User: The target is a TipAS antibiotic-recognition domain-containing protein from Actinomycetes.

Target sequence: MTDARAGVRPGSAAANELAERHRASVGAYFDCAHSMQVCLGRPFVTDPGYRAFYDGVAPGLAVWLRDVVDANARAHGVDPEAAVWE

Starting nanobody, numbered sequentially: QVQLQESGGGLVQAGGSLRLSCAASGRTIINYAMGWFRQAPGKEREFVATVIGGVGKTVYADFVKGRFTLSRDNAKNMVYLQMNSLKPEDTAVYYCGALFLFAGLDDPDGYNYWGQGTQVTVSS

Here is the predicted structure of the unmutated complex.
Amino acid sequence: MTDARAGVRPGSAAANELAERHRASVGAYFDCAHSMQVCLGRPFVTDPGYRAFYDGVAPGLAVWLRDVVDANARAHGVDPEAAVWE
Amino acid sequence: QVQLQESGGGLVQAGGSLRLSCAASGRTIINYAMGWFRQAPGKEREFVATVIGGVGKTVYADFVKGRFTLSRDNAKNMVYLQMNSLKPEDTAVYYCGALFLFAGLDDPDGYNYWGQGTQVTVSS
Repeated sequence: MTDARAGVRPGSAAANELAERHRASVGAYFDCAHSMQVCLGRPFVTDPGYRAFYDGVAPGLAVWLRDVVDANARAHGVDPEAAVWE
Repeated sequence: QVQLQESGGGLVQAGGSLRLSCAASGRTIINYAMGWFRQAPGKEREFVATVIGGVGKTVYADFVKGRFTLSRDNAKNMVYLQMNSLKPEDTAVYYCGALFLFAGLDDPDGYNYWGQGTQVTVSS
């Protein structure tokens, strides 16, 4: 996991592509708008269980995942601070 | 840490109904996708249904459409699977699982926490 994110910064084309692949995989089940995907990312930093799990895989991974999702949302016209589940 | 405990399994005749319950403790389930999977002897764990947080999107496997209903009670930290029109091929151990809201809903390898399972046996 650490190698997968080496040199891949939130907001980069590679990071945005990763976020879109995740959104498409959720999209197999329901239409996952970018604002909904932002909501899915929030527990990574607000839930201690999520944070402990992902940071145990690689230091800083939980925050990086949230940042990747948020940056992709901005690239698609969604303000992550105002995003709601719809 | 989320701990999950299934209940409500048993023996039932074909055409009958059962209601499975999954009690969660440690954390509120609102931040998780909560799913039911089943495993018959000699088979891989099979997706049945998952409900995802937010407004409660529910996804069902094709084989259970119309017969099973998944619901959640966030205040009681419970998930329920109402199983109607049961068939002998529904015989399996049923597992409740919890998934962080970032992985495939129907992939058992992605689920972070599991219960011990409850046996459902449907006689012909």

Reply: All the structures and binding outcomes here are computed predictions, not measurements.

User: In the first trial, how does G54Y with L101G look for binding?

Reply: Promising: predicted binding improves, and this variant becomes the parent sequence. In the binder's CDR2, Gly54 only grazes target Trp85, whereas a tyrosine reaches target Cys39 and Pro43. In CDR3, Gly101 keeps the backbone hydrogen bond to target Tyr50, and neighbouring Phe102 takes over the leucine's contact with target Leu40. Either the added ring or the freed space could be helping.

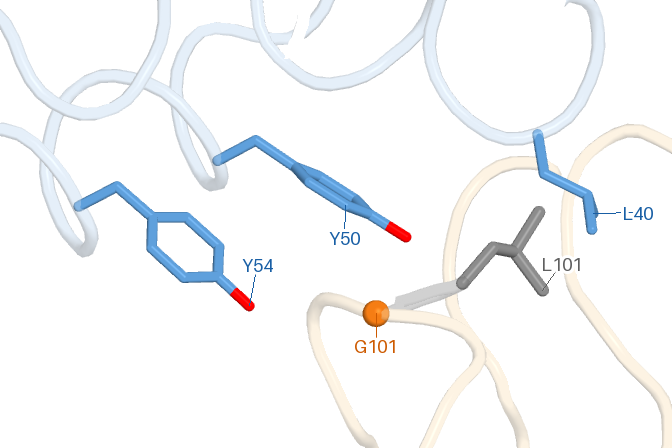
L101G is shown near target Leu40, Tyr50 and Tyr54, with the old side chain gray, the new residue orange and target residues blue. The close-ups each come from a single predicted structure, whose polar contacts are dashed; only those that persist from model to model count as bonds in the text.

User: If we introduce Y54W and F102D, should we expect the binder to improve?

Reply: No, expect a decline. In the parent sequence, Tyr54 rests on target Cys39 and Pro43, and Phe102 sits among target His22, Val26, Leu40 and Phe44. The variant cannot be placed reliably. Burying a charge in that largely hydrophobic pocket is plausibly costly, though the bulkier tryptophan may contribute.

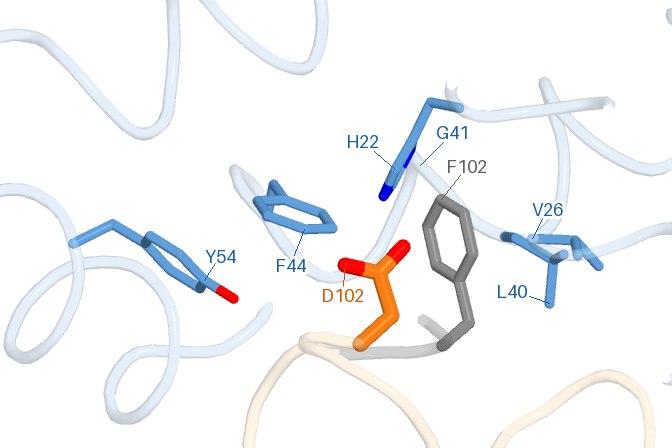
F102D is overlaid on the parent's pose near target His22, Val26, Leu40 and Phe44.

User: If we make N31M and Y32I, do we lose affinity?

Reply: Yes, predicted affinity falls. In CDR1, Asn31 touches target Pro43 and hydrogen-bonds to target Asp47 and, through a backbone bond, Tyr50. Binder Tyr32 also leans on that tyrosine. The variant has no dependable pose, so I can only infer that the amide, the ring or both are missed.

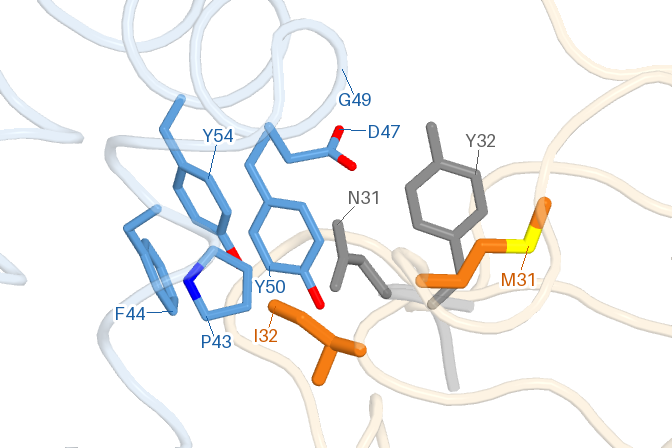
N31M and Y32I are overlaid on the parent's pose near target Pro43, Asp47 and Tyr50.

User: True or false: I52F with F100L makes the nanobody a weaker binder.

Reply: False, it is predicted to become stronger, and both mutations are kept. Phe52 in CDR2 retains the isoleucine's contact with target Phe30 and adds Leu40. Leu100 in CDR3 gives up target Gly49 and Phe53 but keeps target Tyr50 and a backbone hydrogen bond to target Tyr54. Binder Phe102 also reaches target Val69. The hydrophobic bulk may be better distributed, but neither mutation can be credited alone.

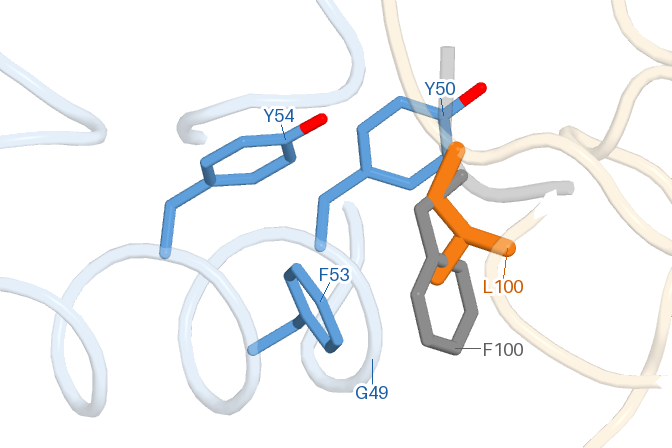
F100L is shown with target Gly49, Tyr50, Phe53 and Tyr54.

User: Is the variant with F102S and G104M worth pursuing for binding?

Reply: Yes, it is predicted to bind better, and it becomes the parent sequence. Ser102 swaps the ring's packing against target His22 for a hydrogen bond and still touches target Leu40, while losing Phe44 and Val69. Binder Phe52 loses target Leu40. Met104 just brushes target Tyr29, where glycine has no lasting contact. A small hydroxyl may suit the histidine, although the methionine could matter too.

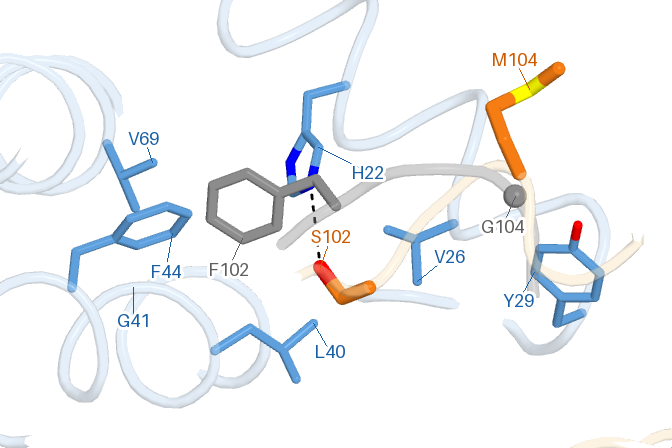
F102S and G104M are shown with target His22, Tyr29, Leu40 and Phe44.

User: How does Y32F with Y54A look for binding?

Reply: Very poor; modelled binding deteriorates sharply. Without its hydroxyl, binder residue 32 hardly meets target Tyr50, and Ala54 loses the tyrosine's contact with target Cys39. Binder Arg27 trades target Gly49 for a salt bridge to Asp47, which apparently cannot make up for weaker packing in two loops.

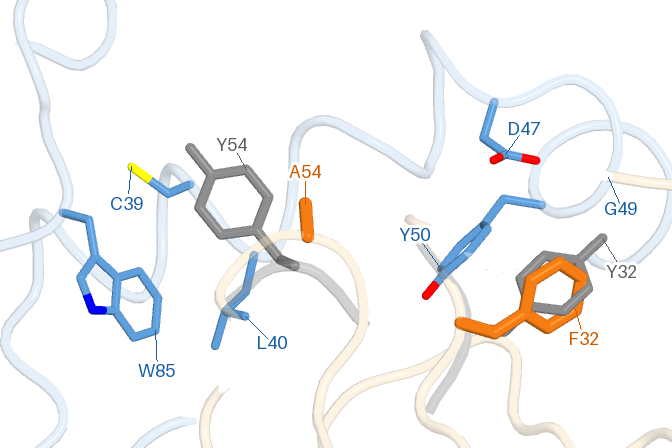
Y32F and Y54A are shown with target Cys39, Asp47 and Tyr50.

User: If we introduce L99Q and N112T, should we expect an improvement?

Reply: No, expect weaker binding. Both lie in CDR3. Residue 99 only skims target Tyr50 as leucine or glutamine, while Thr112 loses most of the asparagine's contact with target Phe53. That loss may matter, or the polar glutamine may unsettle the loop.

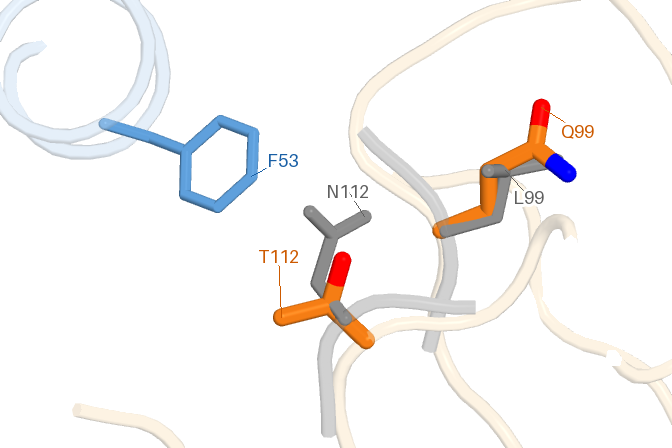
N112T and L99Q are shown with target Phe53.

User: If we make I29V, do we lose affinity?

Reply: No, predicted affinity stays about the same. This CDR1 position has no persistent target contact with either side chain, so trimming one carbon seems to matter little. The parent sequence keeps Ile29.

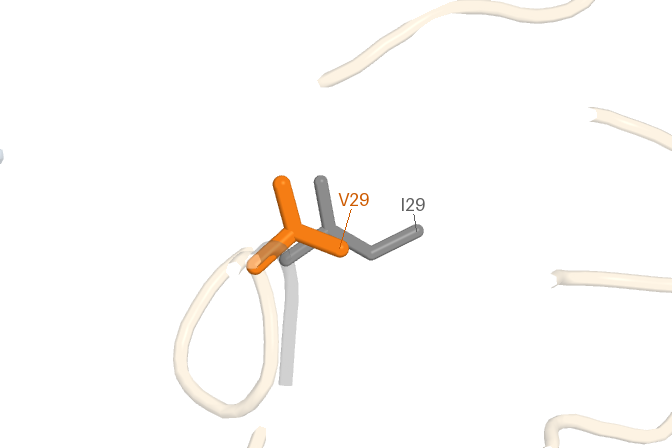
I29V is shown with no target residue close enough to draw.

User: True or false: N31T with S102F weakens binding.

Reply: True, the computed binding is weaker. Thr31 preserves the asparagine's contacts, and Phe102 fills the pocket lined by target His22, Leu40, Gly41, Phe44, Leu65 and Val69. Yet despite further packing gains elsewhere, binder Gly101 and Leu105 lose their backbone hydrogen bonds to target Tyr50 and Tyr29, and binder Leu100 slips off target Phe53, which it touches in the current parent. Filling the pocket may displace the rest of CDR3.

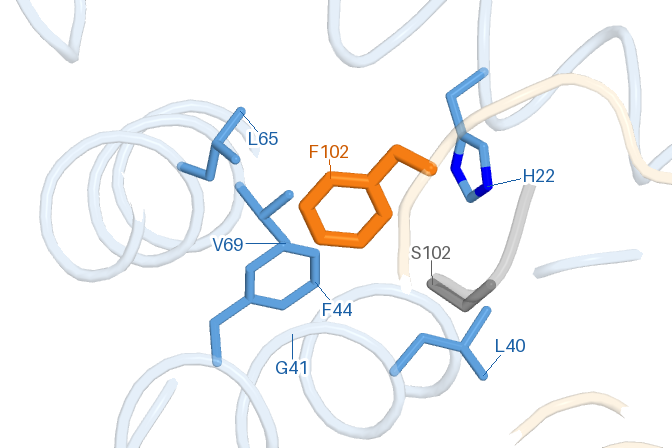
S102F is shown near target His22, Leu40, Phe44 and Leu65, with the old binder overlaid on the new pose.

User: Is the variant with L100F and G101S worth pursuing?

Reply: No, it is predicted to bind far worse. In the parent sequence, Leu100 lies against target Tyr50 and Phe53, and residues 100 and 101 make backbone hydrogen bonds to target Tyr54 and Tyr50. No trustworthy pose emerges for the variant. Crowding is possible, but the starting nanobody accommodates Phe100 and Leu101, so any such effect would depend on the surrounding residues.

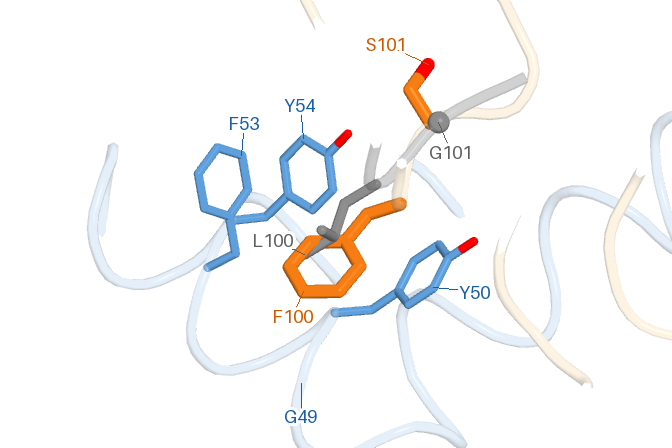
L100F and G101S are shown with target Tyr50, Phe53 and Tyr54.

User: How does I29V with G56D look for binding?

Reply: Promising: modelled binding improves, and both mutations join the parent sequence. Neither position steadily touches the target before or after, but binder Phe52 gains target Val26, and binder Tyr54 gains target Arg42 and Pro43. Since I29V alone changes little, Asp56 is the likelier cause, perhaps by shaping CDR2.

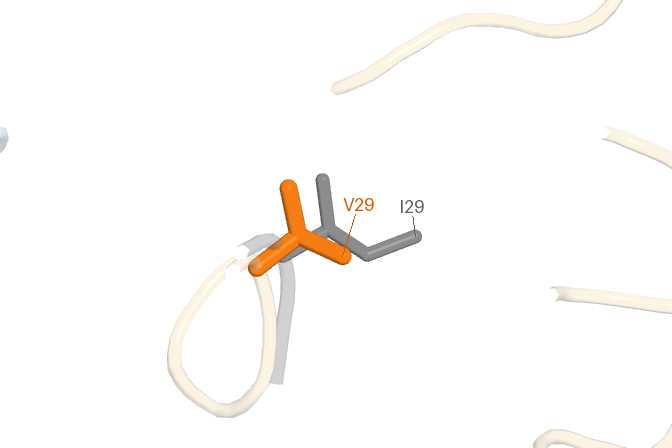
I29V is shown without target residues, as none lies close enough.

User: If we introduce A33I and V55P, should we expect the binder to improve?

Reply: No, expect a decline. Ile33 grazes target Tyr50, which alanine does not steadily reach, and Pro55 rests on target Trp85 as valine does. Binder Asp106 gains contact with target Tyr29, but CDR2 loses target Val26, Arg42 and Pro43. The rigid proline or the larger isoleucine may shift that loop.

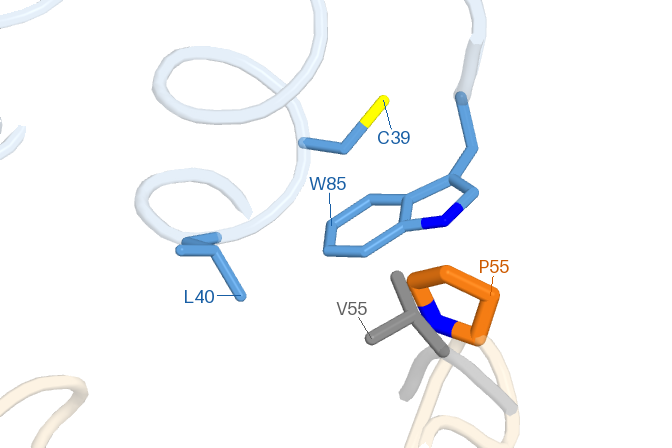
V55P is shown with target Cys39, Leu40 and Trp85.

User: If we make N112T alone, do we lose affinity?

Reply: Yes, affinity is predicted to fall. Threonine actually meets target Phe53 more fully than asparagine does in this parent, so the local contact does not explain the result. Binder Phe52 loses target Val26 and binder Tyr54 loses target Cys39 and Arg42, suggesting a change in how the whole nanobody sits.

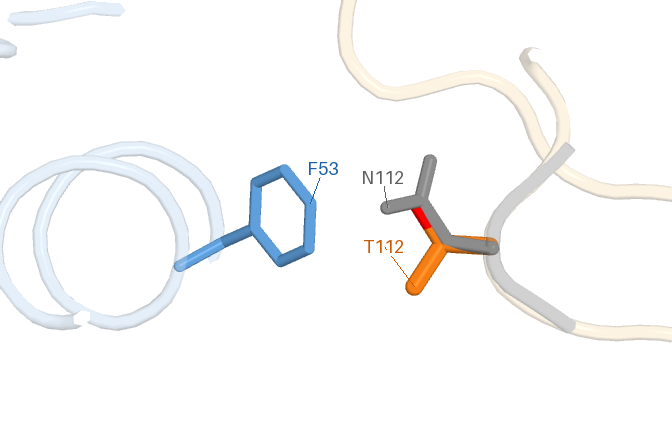
N112T is shown beside target Phe53.

User: True or false: G53P with N112T makes a weaker binder.

Reply: True, and much weaker in the prediction. Pro53 brushes target Tyr50, where glycine has no stable contact, and Thr112 loses the asparagine's faint touch on target Phe53. CDR1 gains a salt bridge from Arg27 to target Asp47 but loses packing against target Pro43, Gly49 and Tyr50. The drop exceeds that of N112T alone, so proline probably adds harm, perhaps by constraining CDR2 and disturbing adjacent CDR1.

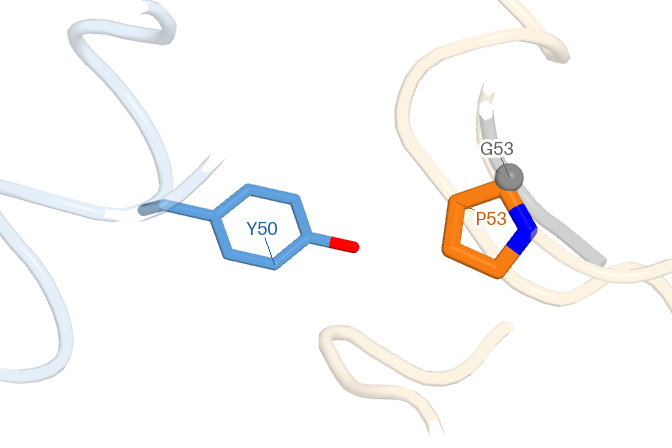
G53P is shown beside target Tyr50.

User: Is the G101I variant worth pursuing for binding?

Reply: No, it is expected to bind far worse. Gly101 makes a backbone hydrogen bond to target Tyr50, and the variant's pose is too uncertain to show what replaces it. Isoleucine branches right beside the backbone, unlike the original leucine, and may not suit the loop's present shape.

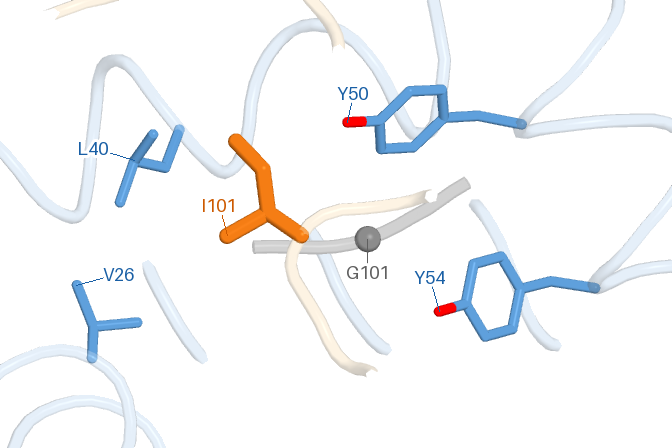
G101I is shown with target Val26, Leu40, Tyr50 and Tyr54.

User: How does F52P with L105I look for binding?

Reply: Very poor; predicted binding drops steeply. Phe52 covers the hydrophobic patch of target Val26, Phe30 and Leu40, whereas proline scarcely reaches Phe30. In CDR3, Ile105 keeps the leucine's packing and backbone hydrogen bond with target Tyr29, so suspicion falls on the proline.

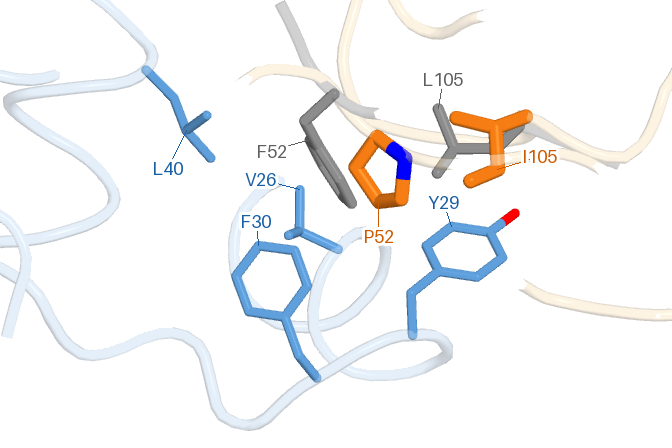
F52P and L105I are shown with target Val26, Tyr29, Phe30 and Leu40.

User: If we introduce Y54F and L105I, should we expect an improvement?

Reply: No, expect no meaningful change, so the parent sequence stays. Binder Phe54 keeps target Cys39 but loses Arg42 and Pro43, while Ile105 again preserves the contacts with target Tyr29. Binder Phe52 loses target Val26, and binder Asp106 gains target Tyr29. The hydroxyl at 54 looks dispensable and Ile105 tolerable, further implicating proline in the previous trial.

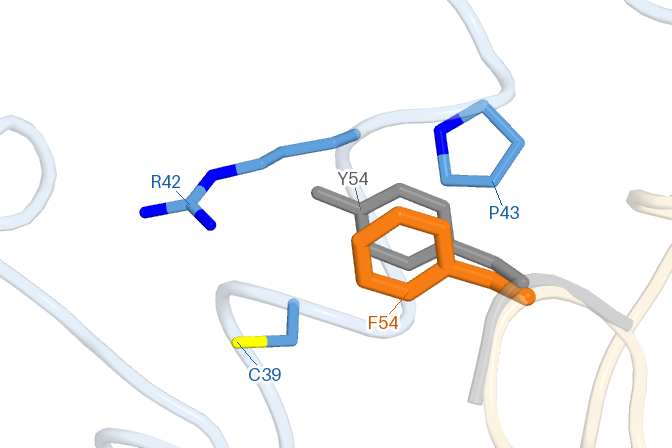
Y54F is shown with target Cys39, Arg42 and Pro43.

User: If we make F52Y and V59T, do we lose affinity?

Reply: Yes, computed affinity falls a long way. Tyr52 keeps target Phe30 and Leu40 but loses Val26, and Thr59 loses the valine's contact with target Tyr29. Binder Tyr54 also leaves target Cys39 and Arg42 and meets Leu40. Each mutation brings a hydroxyl to a hydrophobic contact, where shedding water is probably costly, but their effects cannot be separated.

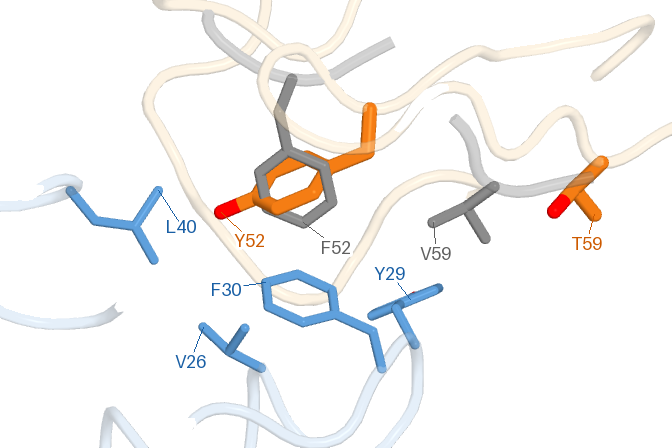
F52Y and V59T are shown with target Val26, Tyr29, Phe30 and Leu40.

User: True or false: F52L makes the nanobody a weaker binder.

Reply: False, it is predicted to become stronger, and the mutation is kept. Leu52 retains target Phe30 while giving up Val26 and Leu40. Meanwhile, binder Lys57 gains target Trp85, and binder Asp106 gains packing and a backbone hydrogen bond with target Tyr29. A smaller, still hydrophobic side chain may let the surrounding loops settle more closely.

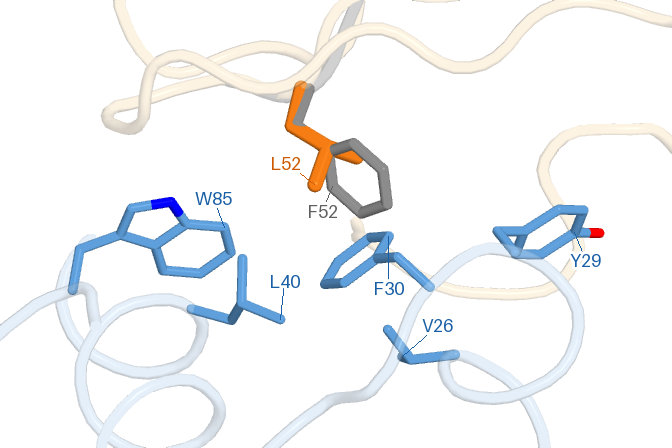
F52L is shown with target Val26, Tyr29, Phe30, Leu40 and Trp85.

User: Which design comes out best overall?

Reply: The F52L variant, which has a confidently modelled interface and is predicted to bind far better than the start. Relative to the starting nanobody, it carries I29V, I52L, G54Y, G56D, F100L, L101G, F102S and G104M.

Final sequence: QVQLQESGGGLVQAGGSLRLSCAASGRTVINYAMGWFRQAPGKEREFVATVLGYVDKTVYADFVKGRFTLSRDNAKNMVYLQMNSLKPEDTAVYYCGALLGSAMLDDPDGYNYWGQGTQVTVSS

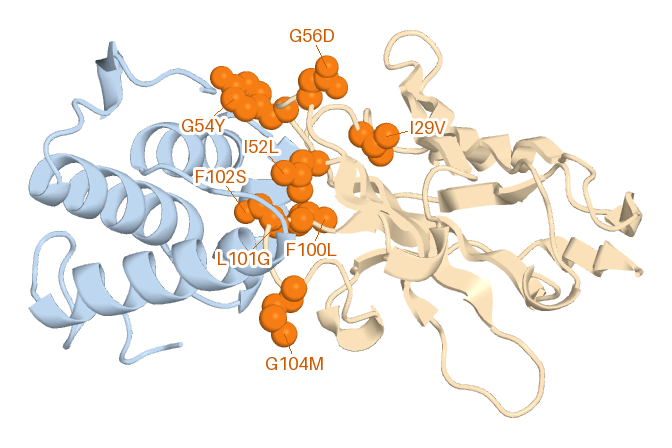
The final complex shows the target in pale blue and the binder in pale orange, with side chains that differ from the start as orange spheres.

User: What does this target want from a binder?

Reply: The predictions favor moderately sized hydrophobic side chains against the target's aromatic residues, supported by backbone hydrogen bonds. In CDR1, that means a hydrogen-bonding Asn31 at target Asp47 and Tyr32 against target Tyr50. In CDR2, they favor Leu52 on target Phe30, an aromatic residue 54 by target Cys39, Val55 and Lys57 on target Trp85, and a nonpolar Val59 on target Tyr29. Binder Asp56 appears to help indirectly.

In CDR3, they favor Leu100 and Gly101 making backbone bonds to target Tyr54 and Tyr50, a small polar Ser102 at target His22, and leucine or isoleucine at 105 joining Asp106 on target Tyr29. Several of these preferences rest on paired mutations and are less certain.

They disfavor isoleucine at binder position 101 and threonine at 112, and probably also prolines in CDR2, a negative charge at 102 and added hydroxyls at 52 and 59. Extra contact at one residue does not seem to pay when it loosens the loops elsewhere.